The target was the hydrogenase maturation nickel metallochaperone HypA from an unclassified Acidobacteriota bacterium, possibly just one domain of it. The site covered a helical surface mixing hydrophobic and acidic side chains, plus the neighboring strands and loops. All structures and binding outcomes here were predicted by computer, not measured.

Target sequence: MHELSLAAGILDIVRQHVQVSQAGRVRAVRVRVGEAAGVVPDSLDFCFDAIVIDTPFAAAFLEIDHVAGDVLQVVDVELDDAMEATA

Starting antibody Fv, numbered sequentially along each chain: VH: EVQLQQSGPGLVKPSQTLSLTCAISGDSVNSDNVAWNWIRQSPSRGLEWLGRTLILEFVINDYAVSVKSRITINPDTSKNQFSLQLNSVTPEDTAVYYCARYANVTNPDSSAFGMDVWGQGTMVTVSS VL: QAVVTQPASVSGSPGQSITISCTGTSSDVRLFKFLSWYQQHPGKAPKLIIYEVSNRPSGISYRFSGSKSGNTASLTISGLQAEDEANYYCSSGKIRPSFGGGTKVTVL

The two are predicted to dock like this:
């Protein structure tokens, strides 16, 4: 499953750049996906949603920017600023 | 056109297991990029998402915290259906139960996912 | 526990526009990216009319429009018709939806 392996790779990048204690605060994971990358964006989105089930990242979702070229890039990770009071 | 047809008993005694089935036509329970959901509705609590099942390389289930200890959802590829089992029911489980498909929703402006097809609903009464 | 709240009822006369609000009880406005609206007539299953705040599925009238500002989403029904009399539910969250309590629309 091409998109499943790509989604797993994206999640691994997020894990490398976000402390485990903040995993539950991750919301938007922005990625650029090129038209020539051989990636089906809707499938990538669905696979990411599936692999975060039962992980600390269960609130995370992709925001896919469609671009030209052969690109697949994690651009940034947005945390939920409003989570400070209730955990 | 995708259709969801529900079946199962409408009356269940307290402490027993509620068991429902949702049969799929026009799609496959193991279709790529599709998730299959159970939702219930009661006058006192409104619409409540219970859980979902999906098949990627293997079955993935995701259950609402409120029912996680009592719920099982199973896909059946040979019959092209998925089931709901809710153990140890009480009168508070009385509701109309719906199955629903979560899939890509196409329109001229955007392409994204939603619960676009629903079963007809099954009224389940839990009473002694 | 509900993530979103709706008014219990809204009414309007035929031909008017009405707006139904859906307000988050959380300050995390990013959760509203995946807000959906459903129409439900008595005895029928819910029908998806808006997804991702403002998108209409194929077959849904342009009279239905969705928007958001901050932690409040809105469904607007323009050119109100008798068949619009129904219950309307918003839901927040992408894969684990949380439904509002519903709004009964009455056409006067």
């Amino acid at each position: 499953m091409h998109e499943l392996s790509l989604a797993a790779g994206i999640l691994d990048i997020v894990r490398q750049h976000v402390q485990v204690s903040q995993a539950g605060r991750v919301r938007a994971v922005r990625v650029r996906v090129g038209e020539a990358a051989g990636v089906v964006p809707d499938s990538l989105d669905f696979c990411f949603d599936a692999i975060v089930i039962d992980t600390p990242f269960a609130a995370a979702f992709l925001e896919i920017d469609h671009v030209a070229g052969d690109v697949l890039q994690v651009v940034d990770v947005e945390l939920d600023d409003a989570m400070e009071a209730t955990a | 056109e995708v259709q969801l047809q529900q079946s199962g008993p409408g009356l269940v005694k307290p402490s027993q297991t509620l068991s429902l089935t949702c049969a799929i036509s026009g799609d496959s329970v193991n279709s790529d990029n599709v998730a299959w959901n159970w939702i219930r509705q009661s006058p006192s609590r409104g619409l409540e998402w219970l859980g979902r099942t999906l098949i990627l390389e293997f079955v993935i289930n995701d259950y609402a915290v409120s029912v996680k200890s009592r719920i099982t959802i199973n896909p059946d590829t040979s019959k092209n259906q998925f089931s709901l089992q809710l153990n140890s029911v009480t009168p508070e489980d009385t509701a109309v139960y719906y199955c629903a498909r979560y899939a890509n929703v196409t329109n001229p402006d955007s392409s994204a996912f939603g619960m676009d097809v629903w079963g007809q609903g099954t009224m389940v009464t839990v009473s002694s | 526990q509900a993530v979103v709240t709706q008014p219990a009822s809204v009414s309007g006369s035929p031909g008017q526009s009405i707006t139904i609000s859906c307000t988050g009880t959380s300050s995390d406005v990013r959760l509203f990216k995946f807000l959906s609206w459903y129409q439900q007539h008595p005895g029928k299953a819910p029908k998806l009319i808006i997804y991702e705040v403002s998108n209409r599925p194929s077959g849904i009238s342009y009279r239905f429009s969705g928007s958001k500002s901050g932690n409040t989403a809105s469904l607007t029904i323009s050119g109100l018709q008798a068949e619009d009399e129904a219950n309307y539910y918003c839901s927040s969250g992408k894969i684990r939806p949380s439904f509002g309590g519903g709004t009964k629309v009455t056409v006067l």

The first candidate put histidine in place of heavy-chain Asn104, in CDR-H3, which left a weaker predicted binder. The asparagine had hydrogen-bonded to the target's Asp42, whereas histidine bonded to Asp45 and Asp49 and lay against Phe46. Heavy-chain Thr106 took over at Asp42, but heavy-chain Ala35 and Phe113 both came off Phe46. The new polar contacts apparently could not pay for that lost packing.

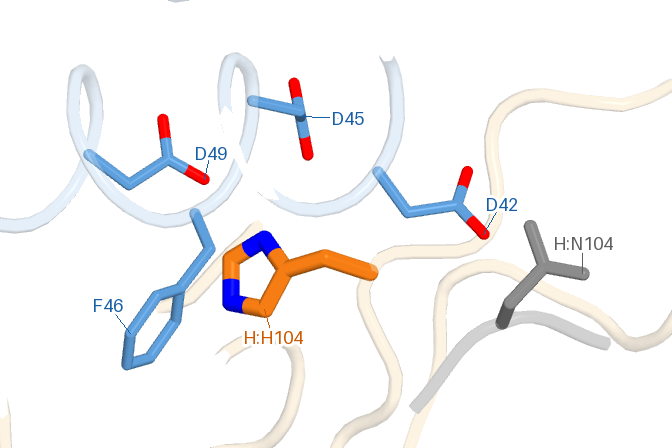
Histidine in place of heavy-chain Asn104 near target Asp42, Asp45, Phe46 and Asp49, with the old binder laid onto the new pose (old side chain gray, new orange, target blue). Only one of the repeated predictions is pictured each time, with dashes for its possible hydrogen bonds; some don't hold up in repeat predictions, and the text doesn't count them.

When glycine in place of heavy-chain Ser110 and threonine in place of heavy-chain Gly114 were introduced together, the modelled complex was tighter. Neither CDR-H3 position held a steady contact with the target before or after. A change in loop shape is possible, but the contacts offered no explanation, and neither swap was tested alone. Both were carried forward.

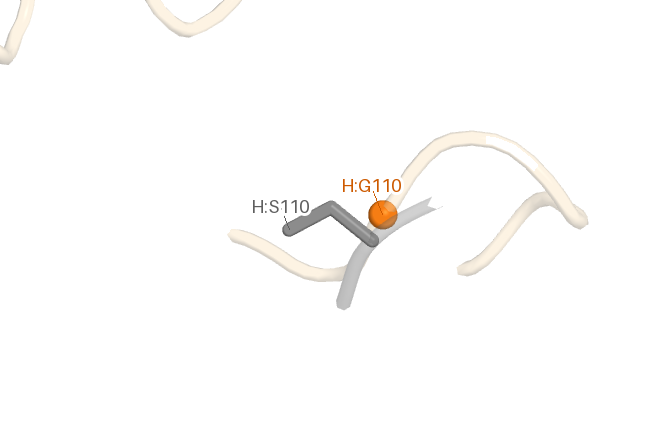
Glycine in place of heavy-chain Ser110, with no target residue close enough to draw.

Lysine in place of heavy-chain Glu57, in CDR-H2, left predicted binding flat against the running best. Both side chains rested on the target's Leu4, suggesting that their carbon stems mattered more than the charge at the tip. Glutamate stayed.

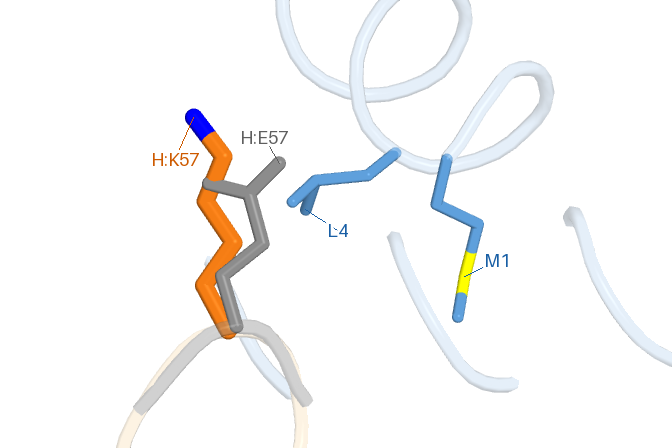
Lysine in place of heavy-chain Glu57, beside target Met1 and Leu4.

Swapping in asparagine for light-chain Ile95, in CDR-L3, gave a stronger predicted binder. Isoleucine had only pressed against the target's Asp49. Asparagine kept that contact and added a hydrogen bond, plausibly because an amide suits a carboxylate better than a hydrocarbon does. Heavy-chain Arg52 also settled onto the target's Ile53. This candidate became the running best.

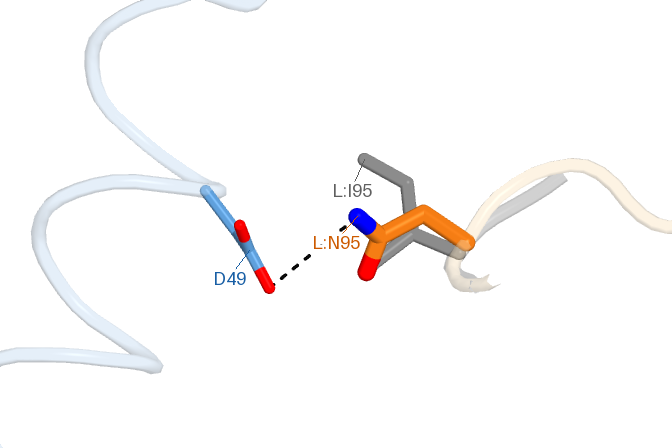
Asparagine in place of light-chain Ile95, beside target Asp49.

With tyrosine in place of light-chain Asp28, in CDR-L1, the modelled complex was about as tight as before. The aspartate had only grazed the target's Arg27 and Asp80, and tyrosine found no steady partner. Heavy-chain Arg52 slipped off Ile53 at no apparent cost. The swap was not kept.

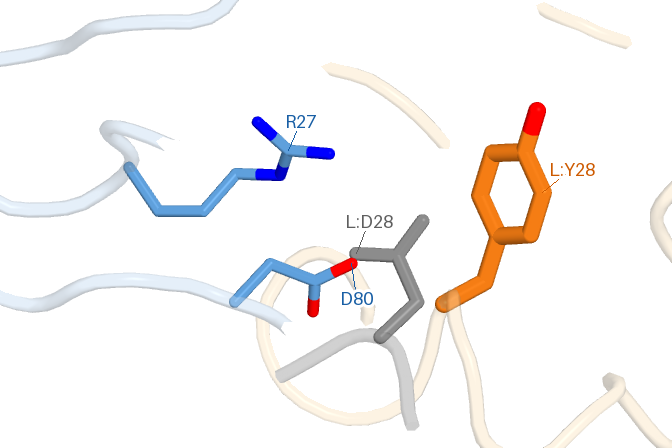
Tyrosine in place of light-chain Asp28, near target Arg27 and Asp80.

Lysine in place of heavy-chain Asn61, in CDR-H2, sent predicted binding sharply down. Either residue merely brushed the target's Ile53 and Asp54, so the added positive charge earned no salt bridge. Light-chain Lys33 gained packing on the target's Glu63, and heavy-chain Arg52 left Ile53. The previous candidate had lost that same contact harmlessly, so the size of this drop went unexplained.

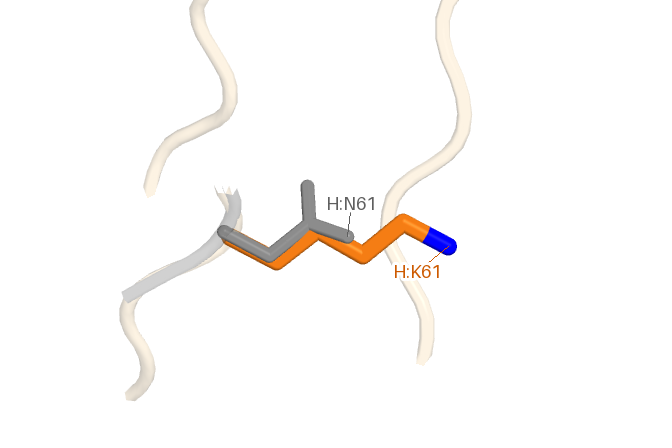
Lysine in place of heavy-chain Asn61, with no target residue close enough to draw.

Leucine in place of heavy-chain Ala35, together with proline in place of heavy-chain Arg52, made a far weaker predicted binder. The original residues had sat against the target's Phe46 and Ile53, respectively, while the variant could not be placed on the target with confidence. Leucine may have crowded Phe46, or proline may have distorted CDR-H2, but the effects could not be separated.

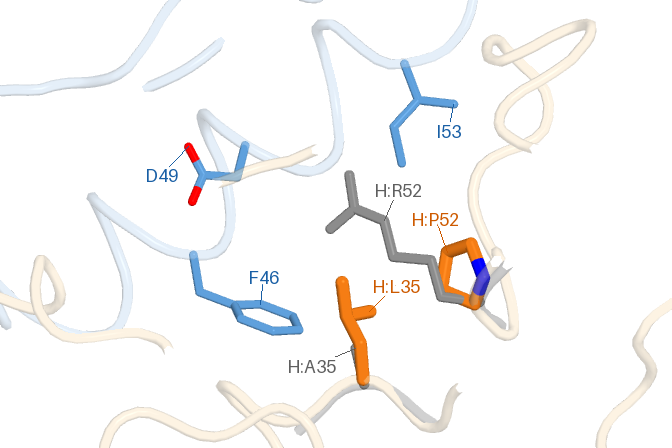
Leucine in place of heavy-chain Ala35 and proline in place of heavy-chain Arg52, laid onto the earlier pose near target Phe46, Asp49 and Ile53.

When lysine in place of heavy-chain Glu57 was paired with valine in place of heavy-chain Tyr102, the modelled complex was much weaker. In the running best, glutamate had bonded to the backbone of the target's Met1 and rested on Leu4, and lysine hardly reached either. Valine lost the tyrosine's contact with Phe46, while heavy-chain Ala35 and Arg52 lost their packing too. Since the lysine alone had been neutral in an earlier background, removing the aromatic ring was the likelier cause, though valine was never tested separately.

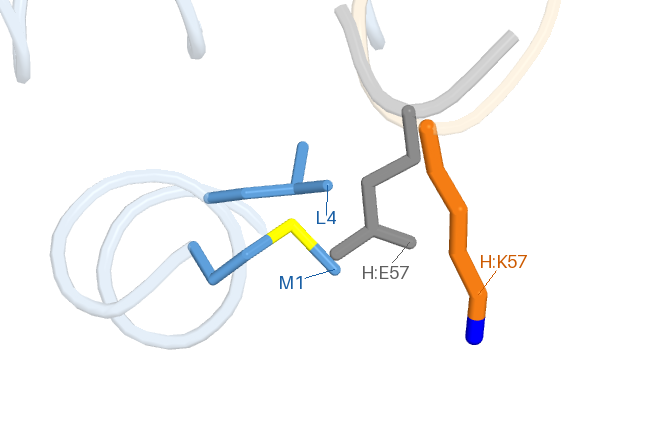
Lysine in place of heavy-chain Glu57, near target Met1 and Leu4.

Isoleucine in place of heavy-chain Ala35, in CDR-H1, brought predicted binding far below the running best. It still touched the target's Phe46, but heavy-chain Tyr102 no longer did, and light-chain Asn95 left Asp49 for the target backbone at Ala58 and Ala60. Light-chain Asp28 also came close to the like-charged Asp80. The branched side chain probably needed more room than there was and shifted the whole fit.

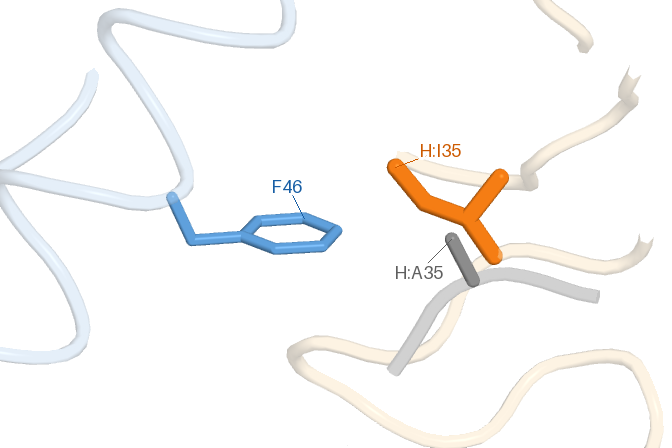
Isoleucine in place of heavy-chain Ala35, against target Phe46.

Swapping in glycine for light-chain Ser27 gave a binder predicted to be about equally good. Serine had just skimmed the target's Asp80 and Asp81, so there was seemingly little to lose when glycine made no steady contact. Light-chain Arg30 gained packing on the target's Glu78 without a clear benefit, and serine stayed.

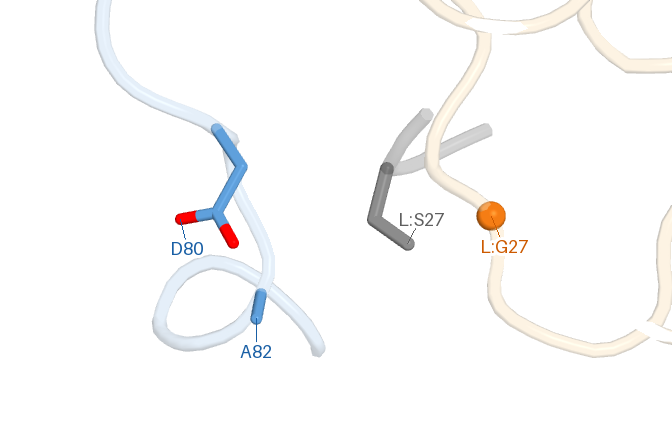
Glycine in place of light-chain Ser27, near target Asp80 and Ala82.

With proline in place of heavy-chain Asn104 and tyrosine in place of light-chain Asn95, the modelled complex was weaker. Proline, like the asparagine in the running best, made only glancing contact with the target's Asp42. Tyrosine still lay against Asp49 but hydrogen-bonded to the backbone of Ala58 instead. Heavy-chain Ser111 gained a bond to Asp42, while heavy-chain Tyr102 and Arg52 came off Phe46 and Ile53. Either swap could have been responsible.

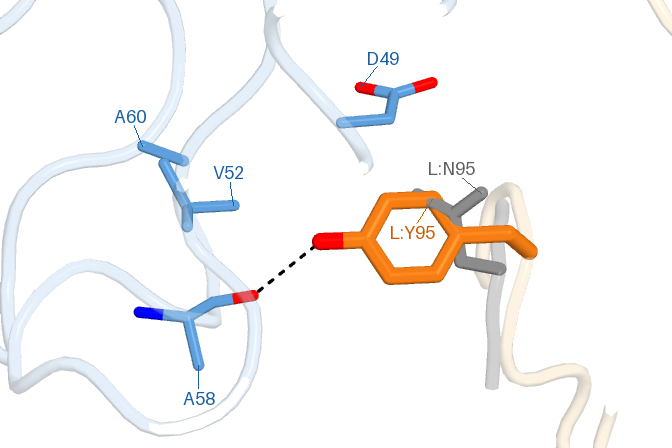
Tyrosine in place of light-chain Asn95, near target Asp49, Val52, Ala58 and Ala60.

Arginine in place of light-chain Lys33, in CDR-L1, left predicted binding essentially level. The salt bridge to the target's Glu63 survived, suggesting that either positive side chain would do. Added contacts from heavy-chain Asn104 to Asp42 and light-chain Arg30 to Glu78 made no clear difference, and lysine was retained.

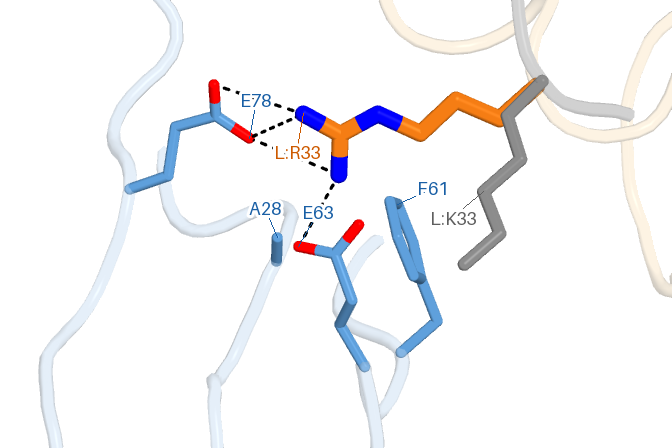
Arginine in place of light-chain Lys33, near target Ala28, Phe61, Glu63 and Glu78.

Leucine in place of heavy-chain Arg52, combined with tyrosine in place of heavy-chain Asn61, left a much weaker predicted binder. Leucine did not keep arginine's contact with the target's Ile53, and tyrosine engaged Ile53 and Asp54 as faintly as asparagine had. Heavy-chain Leu54 picked up the target's Ala50, but light-chain Asn95 let go of Asp49 and light-chain Asp28 approached Asp80. The pair seemed to disturb the fit well beyond CDR-H2.

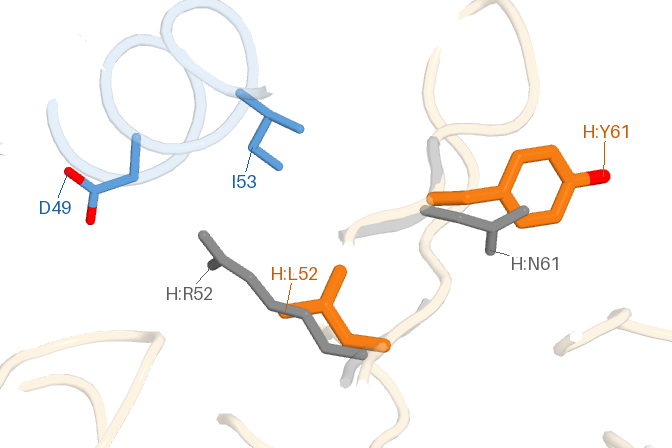
Tyrosine in place of heavy-chain Asn61 and leucine in place of heavy-chain Arg52, near target Asp49 and Ile53.

When leucine in place of heavy-chain Ile60 was introduced, the modelled complex was little different. The packing moved from the target's Ile53 to Ala50, a turn back along the helix, apparently an even trade of hydrophobic contacts. The running best kept its isoleucine.

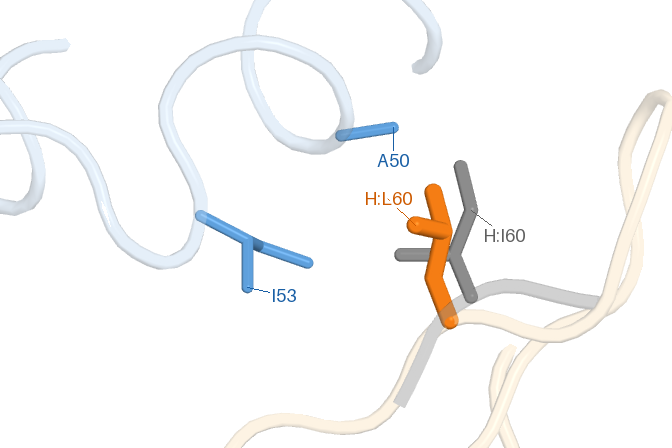
Leucine in place of heavy-chain Ile60, beside target Ala50 and Ile53.

Glycine in place of heavy-chain Leu56, along with isoleucine in place of light-chain Ser27, drove predicted binding steeply down. Glycine gave up leucine's contact with the target's Phe46, and isoleucine lost serine's faint touch on Asp80 and Asp81. Heavy-chain Arg52 also left Ile53. Stripping a hydrophobic side chain from CDR-H2 was a plausible cause, but neither swap was tried alone.

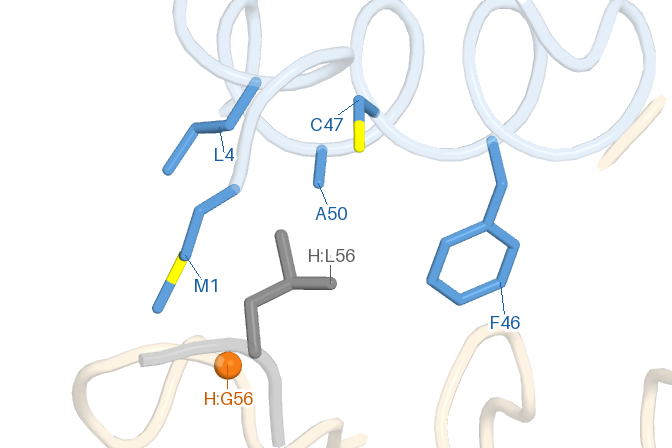
Glycine in place of heavy-chain Leu56, near target Met1, Leu4, Phe46, Cys47 and Ala50.

Swapping in arginine for heavy-chain Phe58, in CDR-H2, produced a stronger predicted binder. Neither residue made steady contact with the target, so the effect was probably indirect. Nearby, heavy-chain Leu56 moved from Phe46 onto the target's Leu4 and Cys47, which may have been a better seat, even though heavy-chain Lys68 lost its salt bridge to Asp54. The swap was kept.

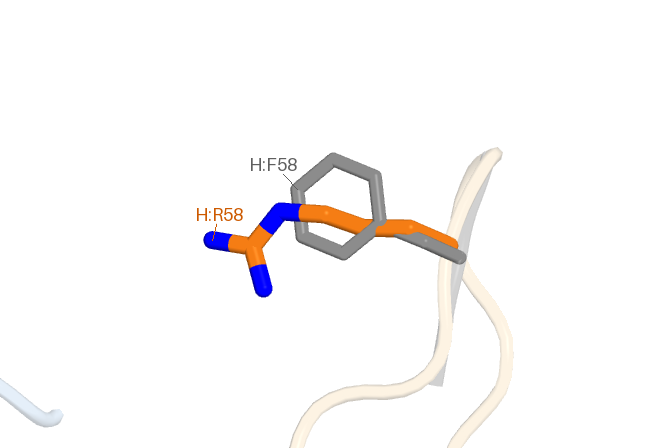
Arginine in place of heavy-chain Phe58, with no target residue close enough to draw.

That candidate was the best overall, with a confidently modelled interface and far better predicted binding than the start. It carried heavy-chain Arg58, Gly110 and Thr114 and light-chain Asn95, of which only the last touched the target steadily.

Final sequence: VH: EVQLQQSGPGLVKPSQTLSLTCAISGDSVNSDNVAWNWIRQSPSRGLEWLGRTLILERVINDYAVSVKSRITINPDTSKNQFSLQLNSVTPEDTAVYYCARYANVTNPDGSAFTMDVWGQGTMVTVSS VL: QAVVTQPASVSGSPGQSITISCTGTSSDVRLFKFLSWYQQHPGKAPKLIIYEVSNRPSGISYRFSGSKSGNTASLTISGLQAEDEANYYCSSGKNRPSFGGGTKVTVL

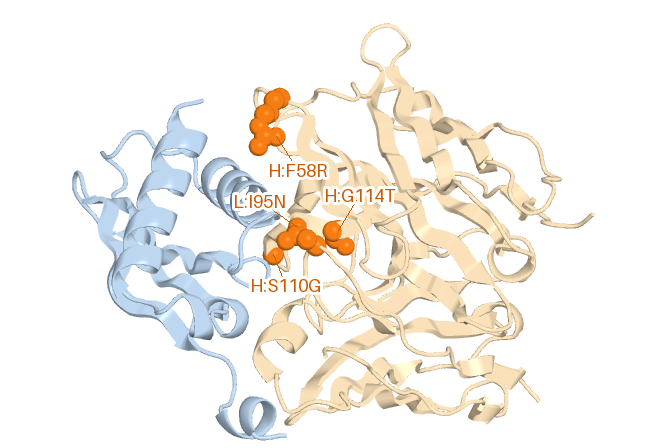
The final complex, with the target pale blue, the binder pale orange and side chains that differ from the start as orange spheres.

The predictions favored a close hydrophobic fit around the target's Phe46: small Ala35, aromatic Tyr102 and Phe113, and Leu54, all on the heavy chain, with heavy-chain Asn33 also hydrogen-bonding to the target's Ser43. Alongside that core, heavy-chain Leu56 covered the target's Met1, Leu4 and Cys47, and heavy-chain Arg52 and Asp62 rested on Ile53.

For the target's acidic residues, the predictions favored positive charges and hydrogen-bond donors from the light chain: Lys94 at Asp45 and Asp49, Asn95 at Asp49, Arg30 at Glu78 and Asp81, and lysine or arginine at position 33 facing Glu63. Light-chain Leu31 and Phe34 supplied hydrophobic cover for the target's Phe61.

The predictions disfavored extra bulk at heavy-chain position 35, lysine at heavy-chain 61 and histidine at heavy-chain 104. Less certainly, because the evidence came from paired swaps, they also argued against replacing heavy-chain Arg52 or shrinking heavy-chain Leu56 and Tyr102.